# A helical minibinder against a Xanthomonadaceae ZZ-type domain

The surface this binder covers, on a ZZ-type domain-containing protein from Xanthomonadaceae, consists mainly of short helices and neighbouring loops, where a proline and a methionine sit beside a run of polar residues. The 91-residue starting design lays two helices across it. All structures and outcomes here are computed by a structure prediction model, so real binding may differ.

Target sequence: MRHAQVPVFPCDICGTRCKAGAGVHGFQRIPGYDLIVCRNCFQTNHDGWAPMHEEAFENHLALKDIRLPARNAQGWYPREP

Starting binder: RRDFLRRVVDYVKRELDWFRRQFEAVQNPDRELAEDLLELLQAFSRQLEQFAEENGIDPGDSDDEDARRYFNFLKRLERLQKRVLRFIRRL

Backbone model:
């Protein structure tokens, strides 16, 4: 076996290193936004993308040429499309 | 800027309440769930510390009520981390 290198990529929202696979360093895909995020960002933004993450979310969608969704009742962009 | 920080502080408060509810729902022998919760709490606290540093949120600014509230909630999150850790050690 060559020494397996698990792919590592930054969380699209906070930049934290994510590894492919299950566990504490895992990631979550949000296909409608073409997002790959760390478990922390996924879980702590369960009610929508928090104000502290709005810029990163908006920048990501602009980069991917994806239209911003309508804000939810709390005034936040929905976590999922 | 003032409205932005206030909105962030309101979010932090809601996440603290959410973490408390998750911990209250943890039942023995659910060690894995408690350990996952601890890891999320630690990651969230670190993220909030980095956010404060990057955005110049100063705990010593006596005139900034929102900055004071931010760090008060951060301290509460730290206390919750200790409570969860003690729970795990008793399992």
């Amino acid at each position: 076996m060559r020494h397996a290198q698990v792919p590592v990529f930054p969380c699209d929202i906070c930049g934290t290193r994510c590894k492919a696979g299950a566990g504490v360093h895992g990631f979550q895909r949000i296909p409608g936004y073409d997002l790959i995020v760390c478990r922390n960002c996924f879980q702590t933004n369960h009610d929508g993308w928090a104000p502290m993450h709005e810029e990163a979310f908006e920048n990501h969608l602009a980069l991917k040429d994806i239209r911003l969704p309508a804000r939810n009742a709390q005034g936040w962009y929905p976590r999922e499309p | 800027r003032r409205d932005f920080l206030r909105r962030v502080v309101d979010y932090v408060k809601r996440e603290l309440d959410w973490f408390r509810r998750q911990f209250e729902a943890v039942q023995n022998p659910d060690r894995e769930l408690a350990e996952d919760l601890l890891e999320l709490l630690q990651a969230f606290s670190r993220q909030l510390e980095q956010f404060a540093e990057e955005n110049g949120i100063d705990p010593g600014d006596s005139d900034d009520e929102d900055a004071r509230r931010y760090f008060n909630f951060l301290k509460r999150l730290e206390r919750l981390q200790k409570r969860v850790l003690r729970f795990i050690r008793r399992l």

Each variant is made from, and compared with, the baseline, meaning the best design so far.

## E15N

Binder E15, in helix 1, rests against target T44 and hydrogen bonds to H46. With asparagine there, predicted binding is about the same, and the baseline stands. N15 still touches T44 and bonds to its backbone, apparently an even trade of hydrogen bonds.

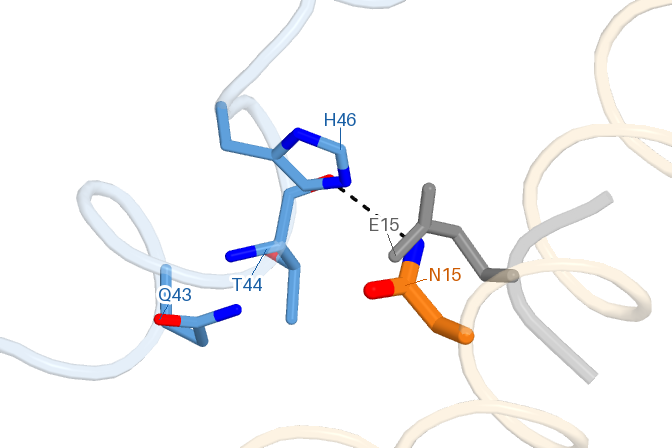
E15N near target Q43, T44 and H46, with the old side chain gray, the new one orange and target residues blue. Each close-up shows one of several predicted models, with close polar atoms joined by dashes; the text follows the consensus of the predictions, so the two can differ.

## R7Q, E15N and Q22N

E15N returns with two other helix 1 mutations. Binder R7 touches target P51 and forms a salt bridge with E54, but lies near the like charge of R71. Binder Q22 has no steady contact.

The modelled interface improves, and all three mutations enter the baseline. Q7 keeps P51 and hydrogen bonds to target W76, while N15 and binder Y11 both bond to target T44. Relief of charge repulsion may contribute, although R7Q is not tested alone.

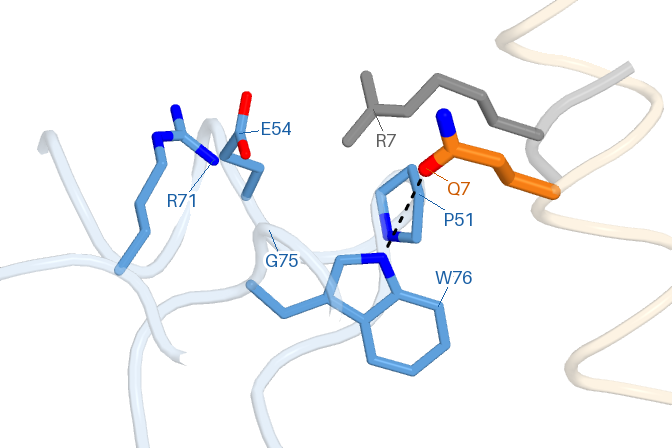
R7Q beside target P51, E54, R71 and W76.

## N15E, F19I and Q47Y

Binder N15 and F19 both contact target T44, and Q47, in helix 2, lies against target M52. Predicted binding is far weaker after these mutations, which are dropped. The binder has no reliable placement, so the loss cannot be traced to particular contacts.

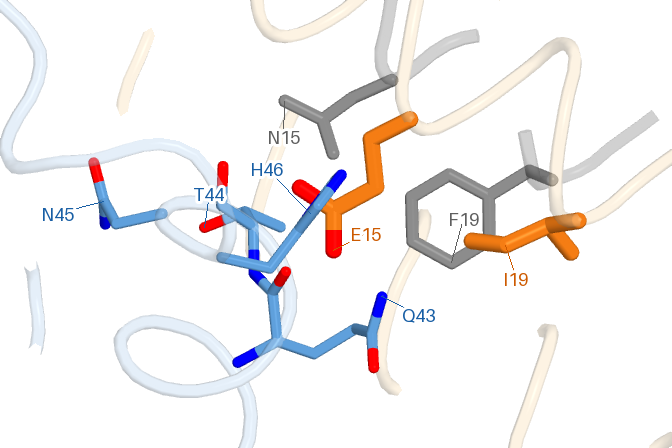
N15E and F19I with target Q43, T44, N45 and H46.

## Q47L

This variant changes only binder Q47, the neighbour of target M52. The modelled interface deteriorates sharply, and the baseline is kept. No dependable pose emerges. Leucine might seem a natural partner for methionine, but hydrophobicity alone appears insufficient here.

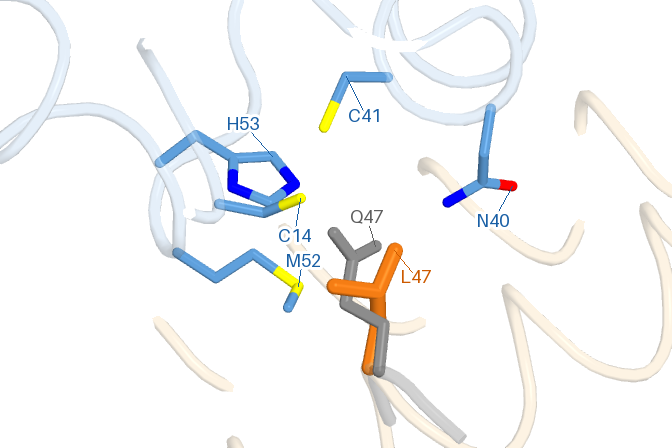
Q47L among target C14, N40, M52 and H53.

## F4L

Near the start of helix 1, binder F4 leans on target P51. Leucine gives weaker predicted binding, so phenylalanine stays. L4 still reaches P51, but binder Y11 loses a hydrogen bond to target H53. The aromatic ring may cover proline better and help position the helix.

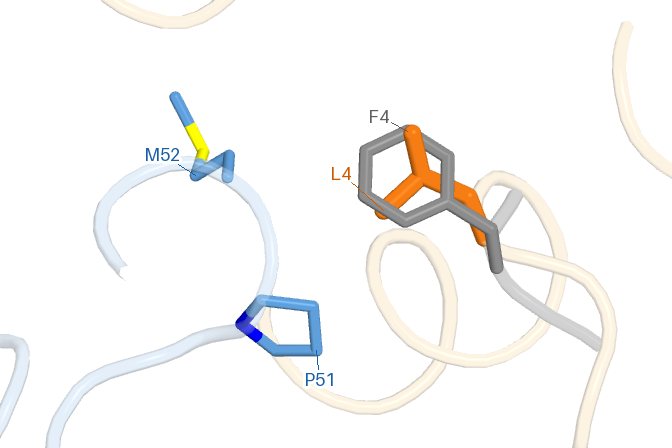
F4L next to target P51 and M52.

## Q7R, E39G and F44I

Binder Q7 contacts target P51 and W76; in helix 2, E39 touches target V24 and F44 touches target T44. Together the mutations make predicted binding much weaker and are discarded. The pose becomes uncertain. Renewed repulsion, a helix loosened by glycine and a lost ring are all possible causes.

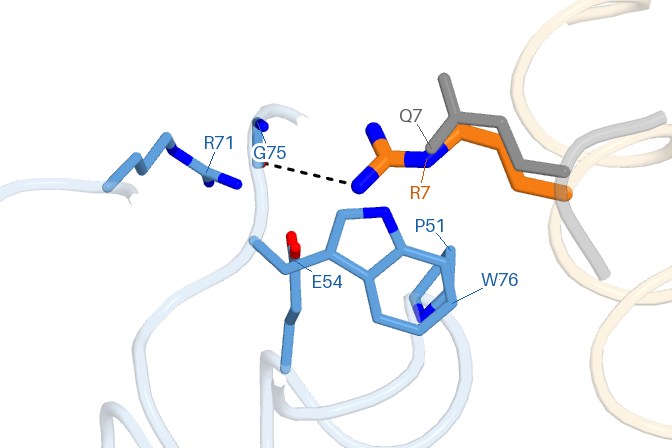
Q7R beside target P51, E54, R71 and W76.

## A43R

Binder A43, in helix 2, sits against target N40. With arginine, the modelled interface improves, giving a new baseline. R43 extends along target strand residues G15 and T16 and hydrogen bonds to the C14 backbone, a reach that probably explains the gain.

The pose also shifts. Binder V8 moves from target M52 to P51 and Y11 gains a bond to target N45, while binder R14 and N15 lose their bonds to target Q74 and T44, respectively.

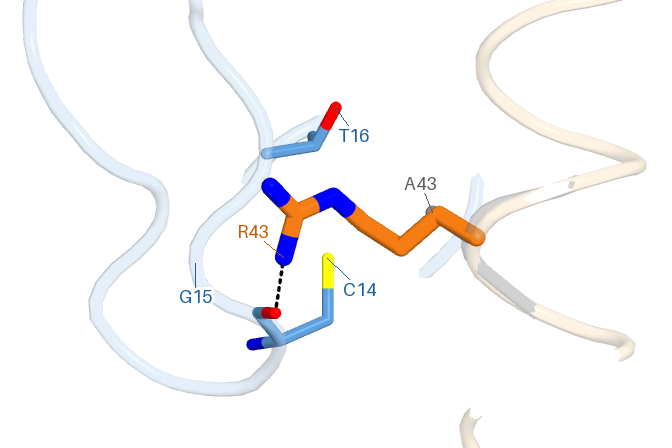
A43R with target C14, G15 and T16, the old binder laid onto the new pose.

## F44R

In the shifted pose, binder F44 lies on target M52. Arginine leaves predicted binding essentially unchanged and is not adopted. R44 hydrogen bonds to target N40, perhaps offsetting the lost nonpolar contact.

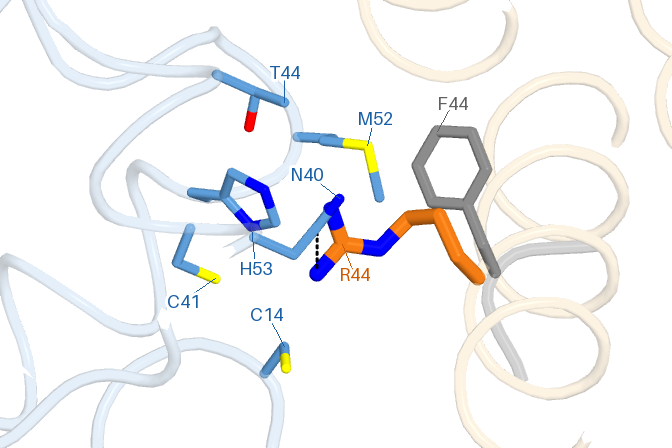
F44R among target C14, N40, T44 and M52.

## Y11Q

Binder Y11, in helix 1, hydrogen bonds to target T44, N45 and H53 and also nestles against A50 and M52. Predicted binding is far weaker with glutamine, so tyrosine remains. The model cannot place this variant confidently. Glutamine can form hydrogen bonds, but likely lacks the length and ring surface to span this site.

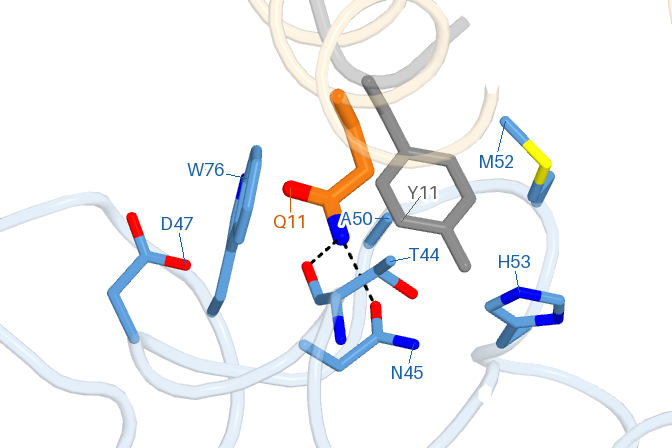
Y11Q amid target T44, N45, A50, M52 and H53.

## V8P, F44Y and L48N

Binder V8 touches target P51, while F44 and L48 share target M52. The modelled interface deteriorates severely, and none of the mutations is kept. There is no trustworthy pose to inspect, but proline could disrupt helix 1, and asparagine is a poor match for methionine.

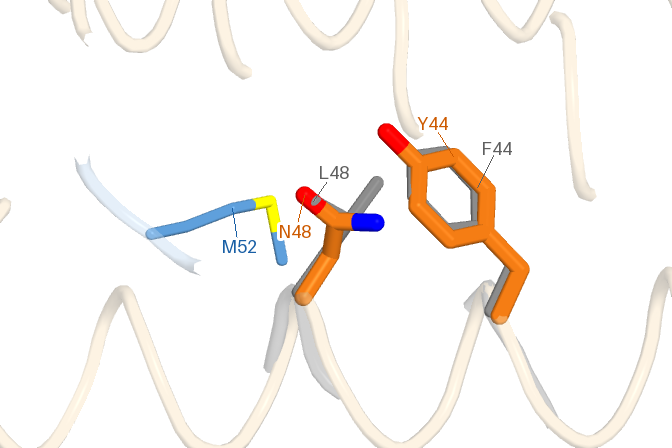
F44Y and L48N around target M52.

## L33D

Early in helix 2, binder L33 contacts target V24. Aspartate makes predicted binding stronger and joins the baseline. D33 only grazes V24, so the contacts do not explain the gain.

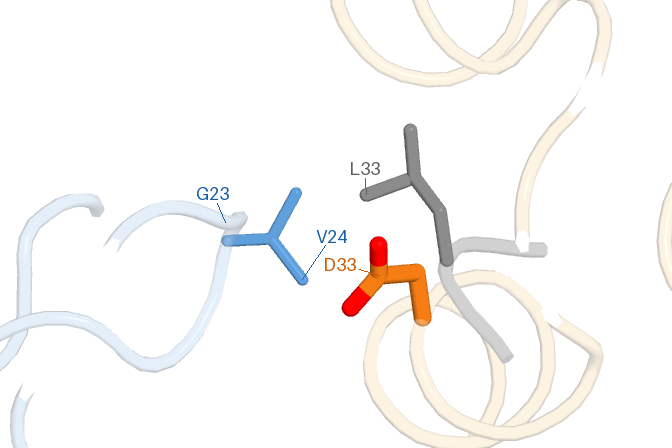
L33D near target G23 and V24.

## N15H

Binder N15 now hydrogen bonds to target N40 and touches T44. On changing it to histidine, the modelled interface deteriorates, and asparagine is retained. H15 keeps both partners, but binder Q7 loses its packing against target W76, as does Y11 against target H53. The bulkier ring may nudge helix 1 aside.

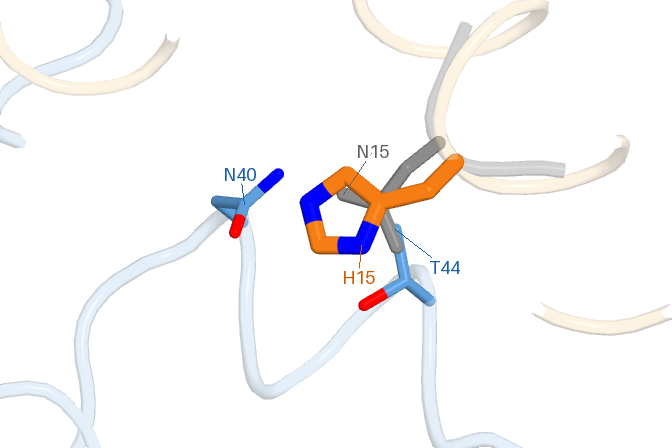
N15H with target N40 and T44.

## L40A, L48F and E54R

In helix 2, binder L40 touches target T16, V24 and H25, L48 meets target M52, and binder E54 has no steady partner. Predicted binding is stronger, and this variant becomes the baseline.

F48 stays on M52, while A40 and R54 merely brush target T16 and E55, respectively. Binder E39 gains a hydrogen bond to T16, though R43 loses its bond to the target backbone. Alanine may let the helix settle, and phenylalanine may cover methionine better, but their effects cannot be separated.

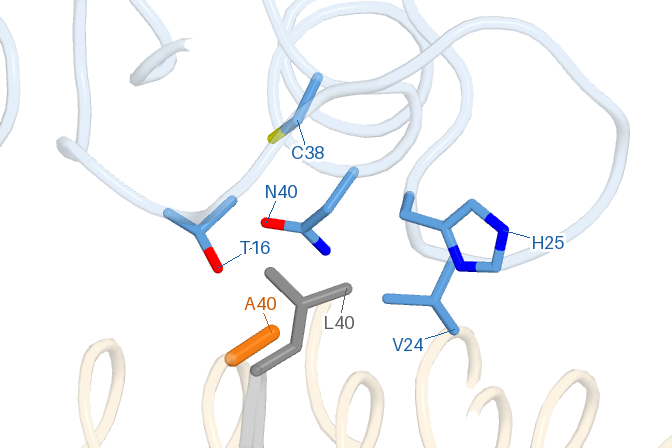
L40A near target T16, V24 and H25.

## D30P, F44R and Q47I

Binder D30 lies in a loop without a steady contact, F44 rests on target M52, and Q47 now bonds to the target C14 backbone. The modelled interface improves, and all three mutations carry forward.

R44 touches C14 and hydrogen bonds to target N40, I47 fits against C14, M52 and H53, and P30 remains unengaged. Since F44R alone was neutral earlier, isoleucine may be taking over the nonpolar role. Leucine fared badly at position 47, so side-chain shape or the altered surroundings probably matter.

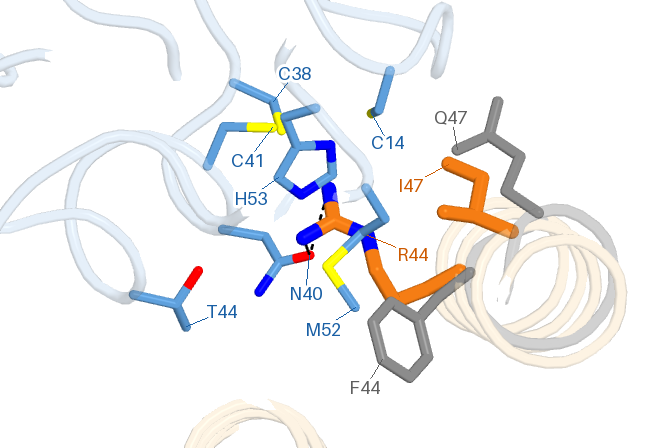
F44R and Q47I among target C14, N40, M52 and H53.

## W18E

Binder W18, in helix 1, spreads over target V24, R39, N40 and T44 and hydrogen bonds to Q43. Predicted binding hardly changes with glutamate, and the baseline holds. E18 touches only T44, and binder N15 loses its bond to N40. The contacts leave this tolerance unexplained.

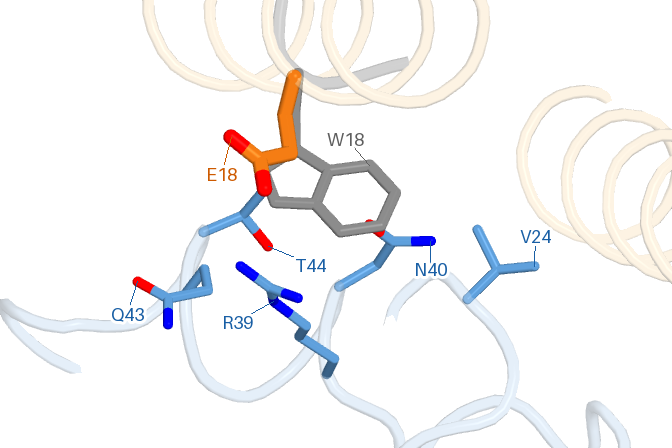
W18E with target V24, R39, N40, Q43 and T44.

## E39H, A40Y and R44L

Binder E39 bonds to target T16, A40 skims the same residue, and R44 contacts target C14 and N40. This combination yields weaker predicted binding and is set aside. H39 keeps the T16 bond and Y40 reaches T16 and N40, but L44 finds no stable partner. Lost arginine contacts or crowding by tyrosine could be responsible.

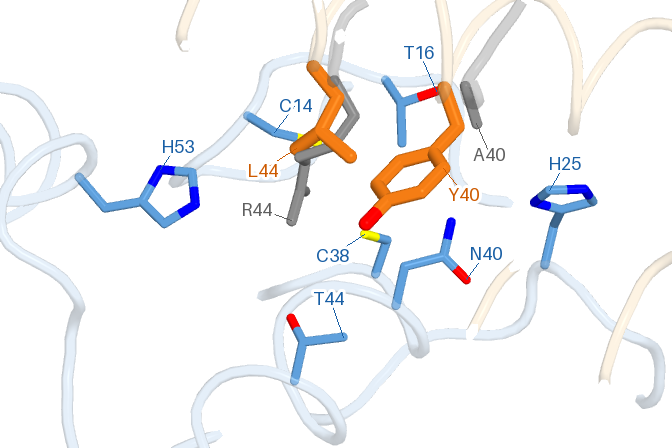
A40Y and R44L near target C14, T16 and N40.

## Y11L

Binder Y11 still bonds to target T44, N45 and H53 while touching A50 and M52. The modelled interface deteriorates with leucine, leaving the baseline in place. L11 packs against T44, A50 and M52 but makes no hydrogen bonds. Taken with Y11Q, this suggests that the site favors both nonpolar bulk and a polar tip.

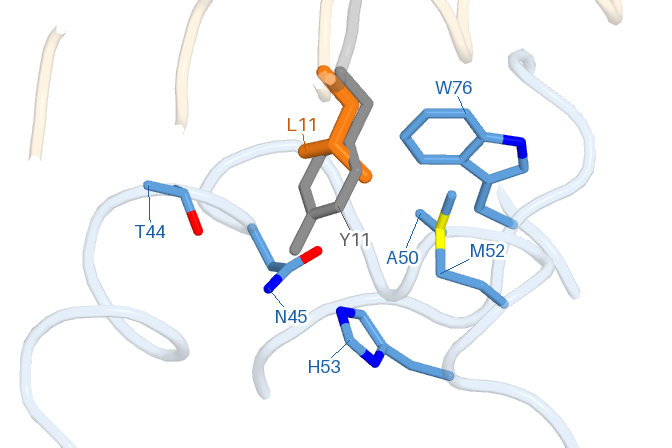
Y11L amid target T44, N45, A50, M52 and H53.

## A40S

Binder A40 makes only glancing contact with target T16. Serine leaves predicted binding about level, so alanine is kept. S40 rests against T16 without adding a hydrogen bond, suggesting that either small residue fits.

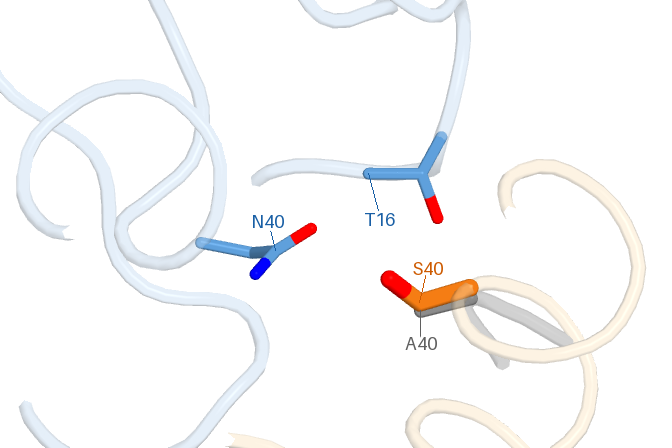
A40S beside target T16 and N40.

## The resulting design

The best design overall carries R7Q, E15N, Q22N, D30P, L33D, L40A, A43R, F44R, Q47I, L48F and E54R. Its predicted binding is far stronger than that of the starting design, and its interface is modelled with confidence.

Final binder: RRDFLRQVVDYVKRNLDWFRRNFEAVQNPPREDAEDLLEALQRRSRIFEQFAERNGIDPGDSDDEDARRYFNFLKRLERLQKRVLRFIRRL

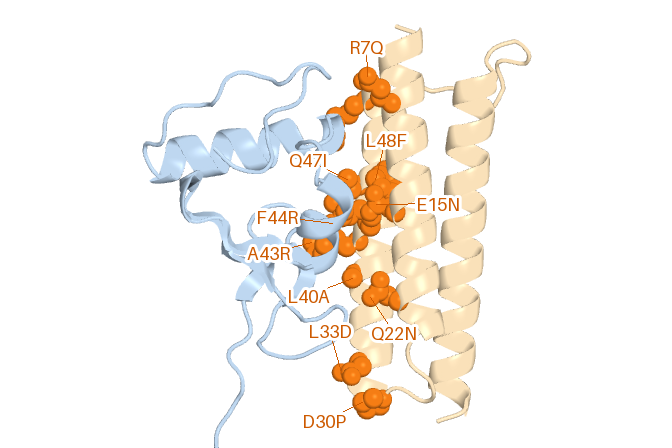
The final complex, with the target pale blue, the binder pale orange and side chains that differ from the start as orange spheres.

## What this target wants from a binder

On helix 1, the predictions favor tyrosine at position 11, where it packs and hydrogen bonds among target T44, N45 and H53. They prefer phenylalanine to leucine at position 4, against target P51, and asparagine to histidine at 15. Neutral glutamine at 7 belongs to a favorable combination, whereas W18 appears replaceable despite its broad contact.

On helix 2, they favor arginine at 43, reaching target C14 to T16, and aspartate over leucine at 33. With less certainty, because the mutations came in groups, they support a small residue at 40, arginine at 44 facing target N40, and nonpolar I47 and F48 joining binder F51 around target M52.

The predictions argue against replacing Y11 or assuming that any hydrophobic residue suits position 47. Proline or glycine within the contacting helices, and a polar residue at 48, also look risky, although each was tried only alongside other mutations.